Designing a minibinder against a Thalassobacillus transposase family protein

The target is a transposase family protein from a Thalassobacillus species.

Target sequence: MKKGVLAMFSHSLNYKPIEGMNILSLTETEEDIEVIAEMKEKTAKCPTCHEVTDKRHSRYPRLVRDLPINGKTVSLLLMTRKWFCHTAGCEVKVFTERVEGVAPYQRKTNRLQELLHELAFSMSAKAAERISHTLGTPTSHDTFLYFIRSTSTDTS

Starting minibinder: MSEELLNKAREVLRVREEVAKNPLSEEIQEKYAKAIKELKEMYEELKKKEGPNPGVEGFIREEEIFGRASERLREILEEEERENQ

Structures and outcomes here are computed, not measured, with each shift in binding reflecting how a structure prediction model scores that variant's interface.

The first round puts p.Leu77Phe into the binder, which is then predicted to bind far worse. Binder Leu77, on helix 3, rests against target Arg59, whereas the phenylalanine variant cannot be placed reliably. A rigid ring may be too bulky here.

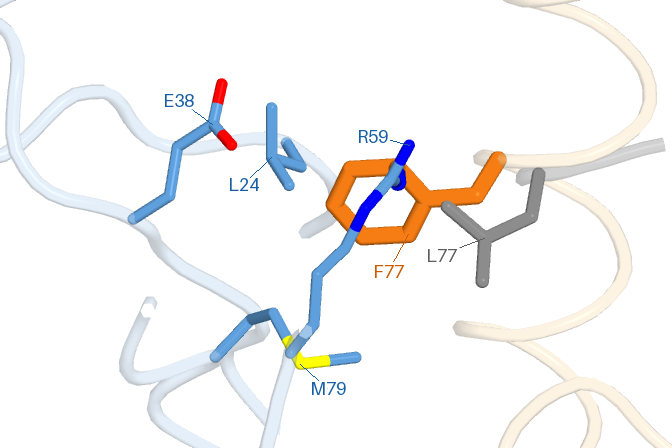
The p.Leu77Phe change, with the old side chain gray, the new one orange, and target Leu24, Glu38, Arg59 and Met79 blue. Dashes in these pictures mark polar contacts in a single prediction; a bond that most other predictions lack is treated as absent in the text.

Next, p.Gly55Glu ranks better and becomes the running best. Neither residue at this helix 3 position holds a steady contact with the target, though binder Arg61 gains a hydrogen bond to target Thr73. Glutamate favors a helix more than glycine does, so the benefit may be indirect.

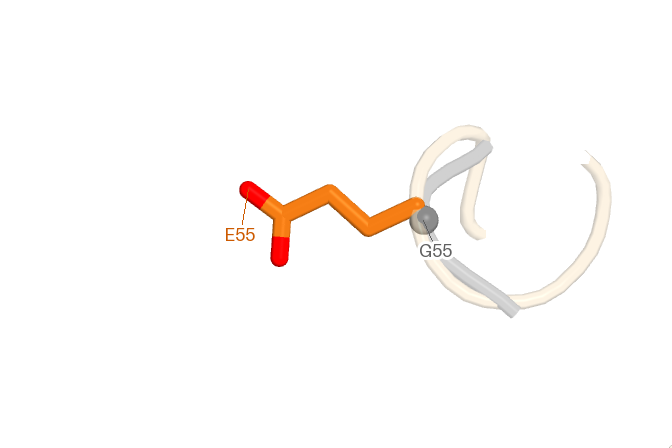
The p.Gly55Glu change, with no target residue near enough to draw.

On that background, p.Glu17Trp is far less likely to bind, by the model. Glu17, on binder helix 1, lies against target Tyr60 and hydrogen-bonds to it. Tryptophan does neither, and binder Ala20 and Lys21 also leave the tyrosine, suggesting that the glutamate helps seat this stretch of helix.

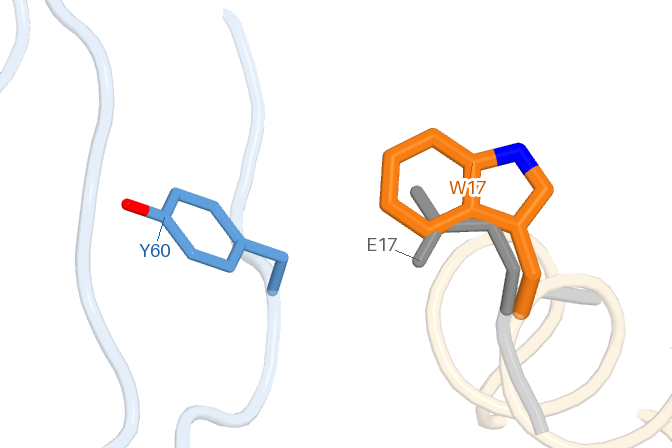
The p.Glu17Trp change beside target Tyr60.

With p.Leu77Asp, the design ranks far worse. Binder Leu77, which touches target Met79 in the running best, gives way to a salt bridge with target Arg59. Meanwhile binder Glu17 and Ala20 lose target Tyr60, a loss the new charge pair apparently cannot repay.

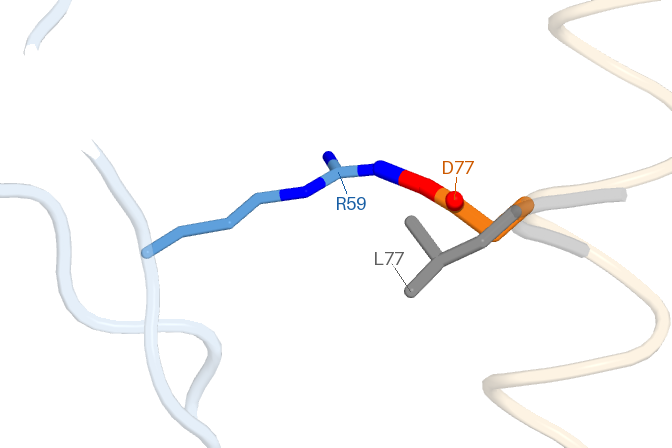
The p.Leu77Asp change near target Arg59, with the old binder laid onto the new pose.

At the same position, p.Leu77His is far inferior by the score. Histidine trades the contact with target Met79 for a hydrogen bond to target Arg59, and binder Glu17 and Lys21 come away from target Tyr60. Taken together, phenylalanine, aspartate and histidine suggest that leucine's aliphatic shape matters more than a polar link to the arginine.

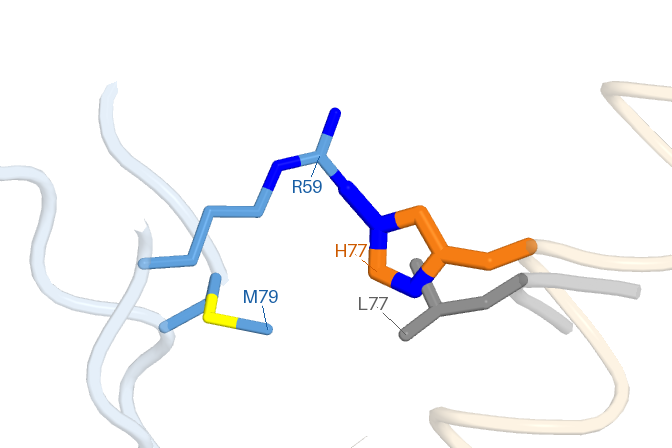
The p.Leu77His change with target Arg59 and Met79.

The pair p.Glu62Leu/p.Arg68Lys is predicted to bind far worse. Both original helix 3 residues form salt bridges, Glu62 to target Arg107 and Arg68 to target Glu34, and the variant finds no dependable placement. Leucine removes a charge and lysine offers fewer ways to hydrogen-bond, so either could be responsible.

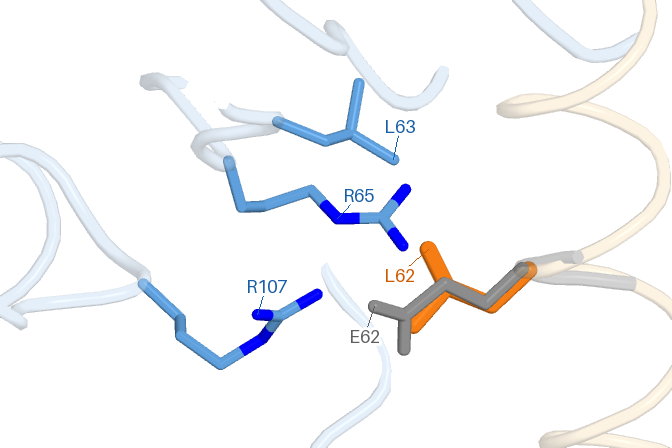
The p.Glu62Leu change near target Leu63, Arg65 and Arg107, with the variant laid onto the earlier design's pose.

Further along helix 3, p.Ile76Pro/p.Glu80Trp ranks far worse than the running best. Binder Ile76 sits against target Leu24 and binder Glu80 pairs with target Arg59, but after the changes the model is unsure where the binder goes. Proline may distort the helix, and tryptophan cannot keep the salt bridge; the round does not separate these effects.

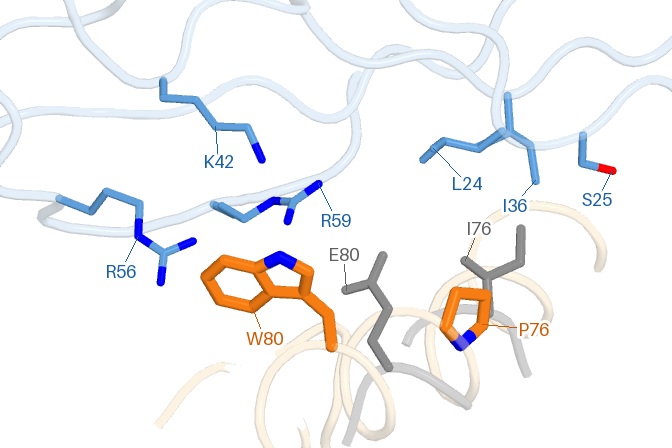
The p.Ile76Pro/p.Glu80Trp changes, with target residues including Leu24, Ile36 and Arg59.

The single change p.Ile76Met leaves the design far less likely to bind, by the model. Methionine keeps target Leu24 and reaches Ser25 beside it, yet binder Glu17 and Lys21 lose target Tyr60. The longer side chain may shift the binder enough to unseat helix 1.

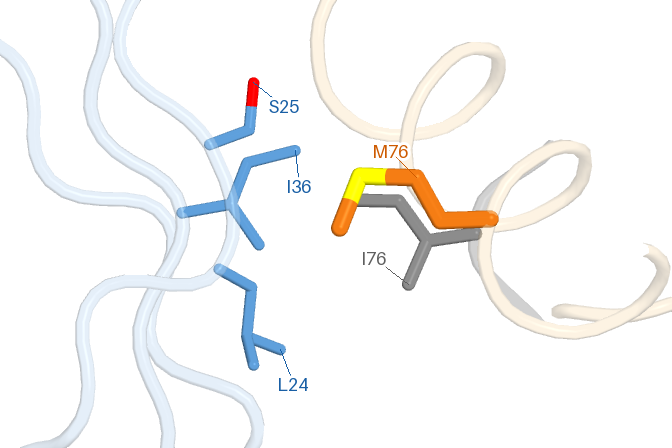
The p.Ile76Met change with target Leu24, Ser25 and Ile36.

In the following round, p.Ala69Met is superior by the score and joins Glu55 in the running best. The alanine on helix 3 reaches only target Leu77, while methionine spreads across target Glu34, Val35, Leu63, Ser75 and Leu77. A flexible, nonpolar side chain probably fills spare room over these strands. The gain comes even though binder Ile65 loosens from target Glu34 and Leu63, and binder Arg61 loses target Thr73.

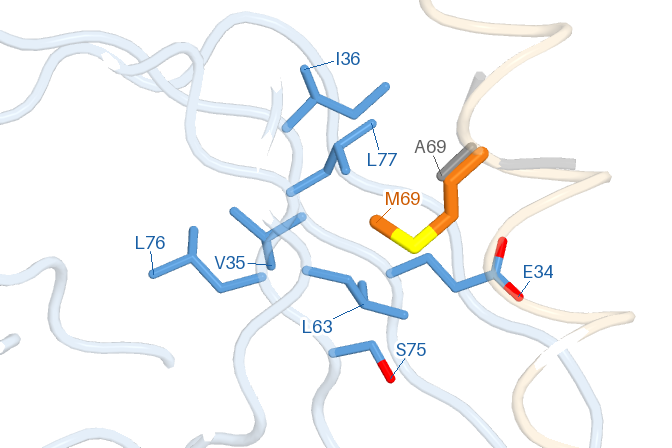
The p.Ala69Met change, with target residues including Glu34, Val35, Leu63, Ser75 and Leu77.

Against this new running best, p.Ala20Gly/p.Ile76Lys ranks worse. Binder Ala20 nestles against target Tyr60 and Pro61, which glycine only grazes, and lysine merely brushes target Leu24 where isoleucine sat firmly. Binder Phe66 and Arg72 gain contacts, but Glu17 and Lys21 let go of the target tyrosine. Either change could plausibly cost useful nonpolar contact.

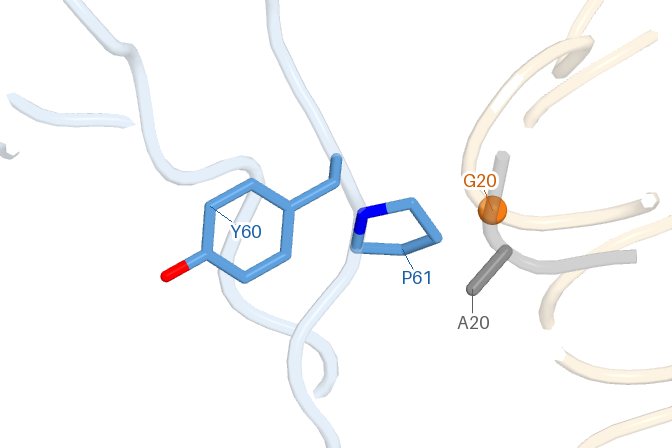
The p.Ala20Gly change beside target Tyr60 and Pro61.

The variant p.Ile65His/p.Arg68His is predicted to bind worse. Binder His65 hydrogen-bonds to target Asp32 and Glu34, which isoleucine only skimmed, but His68 replaces arginine's salt bridges to those acids with a hydrogen bond to Glu34. Binder Ala20 also loses target Pro61. Mostly neutral histidine may suit this acidic patch less well than arginine, though neither change is tested alone.

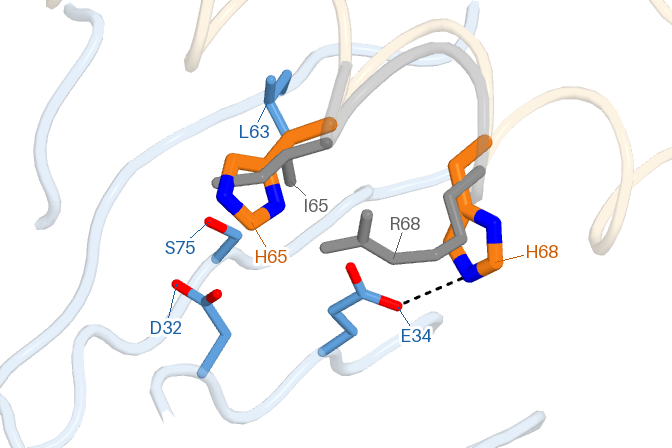
The p.Ile65His/p.Arg68His changes with target Asp32, Glu34, Leu63 and Ser75.

Combining p.Glu17Lys/p.Met69Leu gives a design that is inferior by the score. Lys17 fails to hold target Tyr60 as glutamate did, and binder Lys21 loses it too. Leu69 keeps target Glu34 and Leu77 and adds Ile36, but gives up Val35, Leu63 and Ser75. Both helices lose contacts, so the cost cannot be assigned to one change.

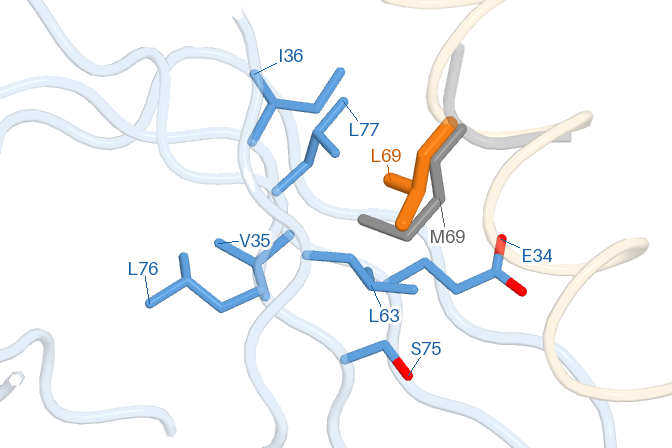
The p.Met69Leu change, with target residues including Glu34, Ile36, Leu63 and Leu77.

With p.Arg61Lys, the design ranks about the same, and the running best keeps arginine. The salt bridge from this helix 3 position moves from target Asp32 to Glu31, while binder Arg68 loses target Asp32 and binder Leu77 picks up target Met79. Either positive side chain seems able to find an acidic partner here.

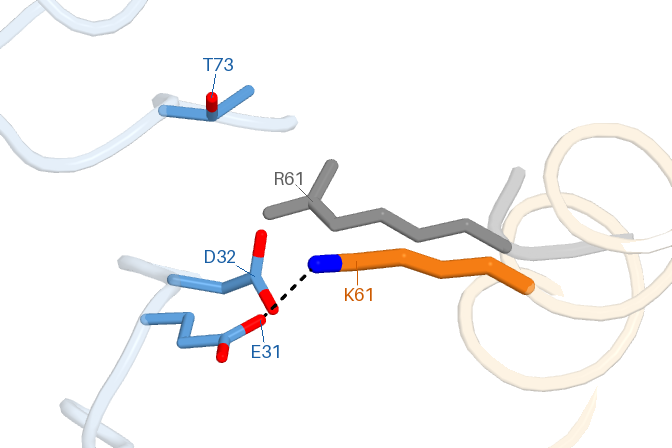
The p.Arg61Lys change with target Glu31, Asp32 and Thr73.

Back on helix 1, p.Lys21Pro is less likely to bind, by the model. Proline still touches target Tyr60, as lysine did, but binder Glu17 loses both its hydrogen bond and its packing there. Proline probably disturbs the preceding helical turn, which carries the glutamate.

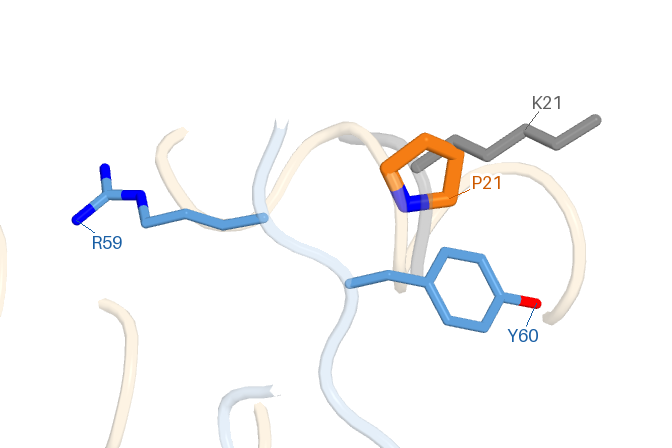
The p.Lys21Pro change near target Arg59 and Tyr60.

The pair p.Lys21Tyr/p.Ile76Val is predicted to bind about as well as the running best and is not carried forward. Tyrosine preserves the contact with target Tyr60, and valine the one with target Leu24. Valine shares isoleucine's branching next to the backbone, which may explain the tolerance, although opposing effects could also cancel.

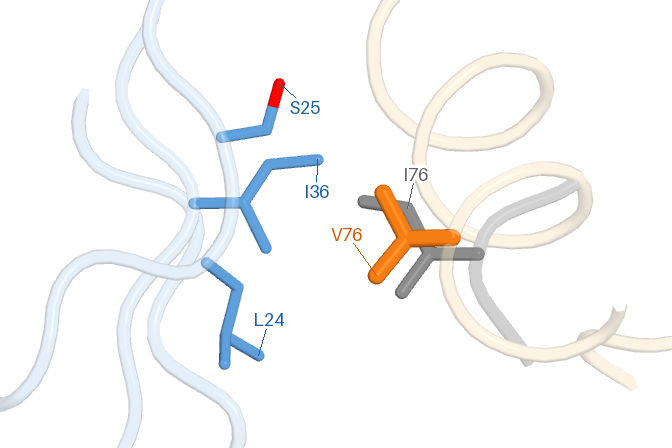
The p.Ile76Val change with target Leu24, Ser25 and Ile36.

Then p.Lys21Arg/p.Glu63Gln ranks better, and both changes enter the running best. Arg21 leans on target Tyr60 as lysine did, while binder position 63, on helix 3, has no lasting target contact before or after. The contacts do not explain the gain, and neither change can take the credit alone.

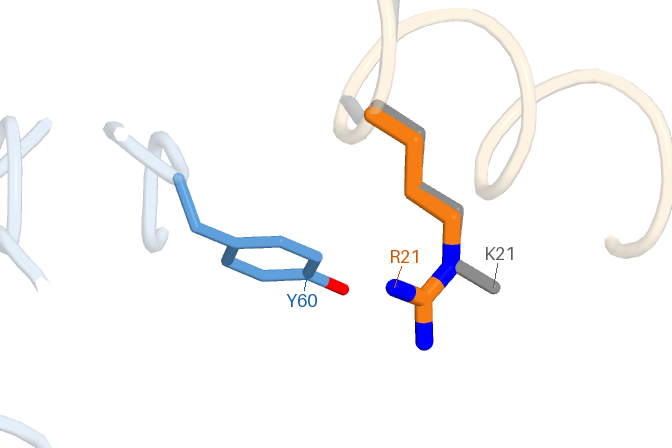
The p.Lys21Arg change beside target Tyr60.

From there, p.Arg61Thr/p.Leu73Ile is far inferior by the score. Binder Arg61 now forms salt bridges with target Glu31 and Asp32, and threonine holds neither. At position 73, also on helix 3, isoleucine retains target Ile36, Leu77 and Met79 but misses Pro61. Lost charge, altered shape or both may account for the drop.

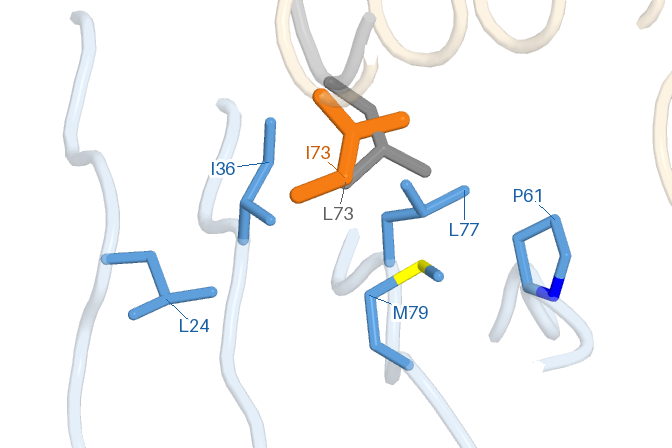
The p.Leu73Ile change among target Leu24, Ile36, Pro61, Leu77 and Met79.

On its own, p.Leu73Lys is predicted to bind far worse. Lysine stays against target Leu77 and Met79 but loses Ile36 and Pro61, although binder Phe66 picks up that proline. The likely trouble is a charged, unbranched side chain in a nonpolar patch that leucine fills well.

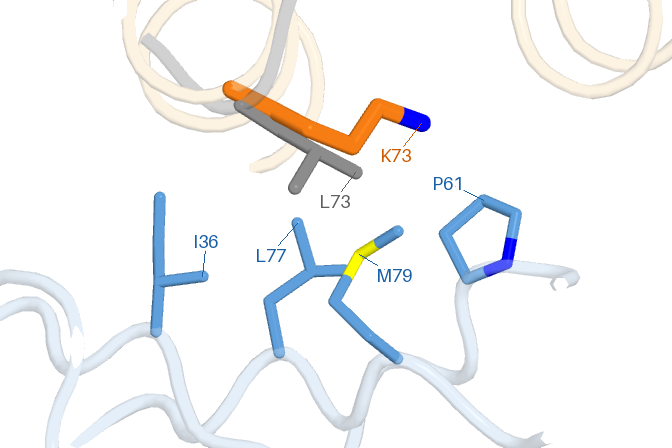
The p.Leu73Lys change among target Ile36, Pro61, Leu77 and Met79.

The best design overall carries p.Lys21Arg/p.Gly55Glu/p.Glu63Gln/p.Ala69Met. It ranks far better than the start, and the model is confident of its interface.

Final sequence: MSEELLNKAREVLRVREEVARNPLSEEIQEKYAKAIKELKEMYEELKKKEGPNPEVEGFIREQEIFGRMSERLREILEEEERENQ

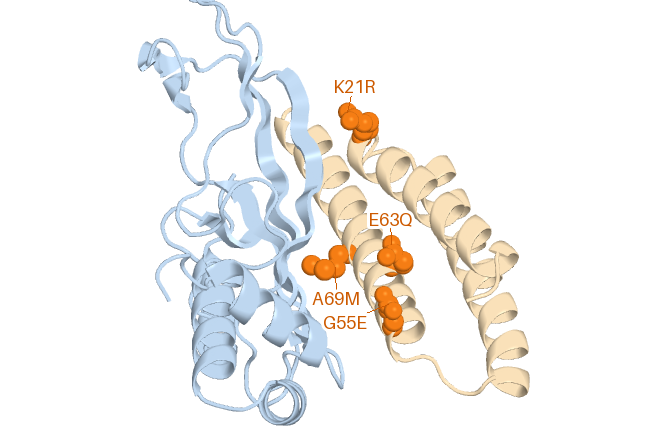
The whole final complex, with the target pale blue, the binder pale orange and the side chains that differ from the start as orange spheres.

Against this target, the predictions favor a binder whose helix 3 lays nonpolar side chains across the strands. Binder Phe66, Met69 and Leu73 gather around target Leu77, with a long, flexible methionine preferred to alanine at 69 and leucine reaching target Ile36, Pro61 and Met79 from 73. Binder Arg72 also lies against target Ile36. Binder position 76 appears to suit a branched aliphatic residue facing target Leu24, and binder Leu77 is preferred to every replacement tried, even though it has no steady target contact in the final model.

Around that core, the favored design matches charges: binder Arg61 and Arg68 face the acidic patch of target Glu31, Asp32 and Glu34, binder Glu62 meets target Arg107, and binder Glu80 meets target Arg59. On helix 1, Glu17, Ala20 and Arg21 hold target Tyr60, and away from the interface glutamate is preferred to glycine at binder position 55. The predictions argue against proline in these helices, lysine at 73, and designs that give up the existing salt bridges. They also disfavor gaining a local contact at the expense of target Tyr60, since every variant seen to lose its hydrogen bond with binder Glu17 ranks worse.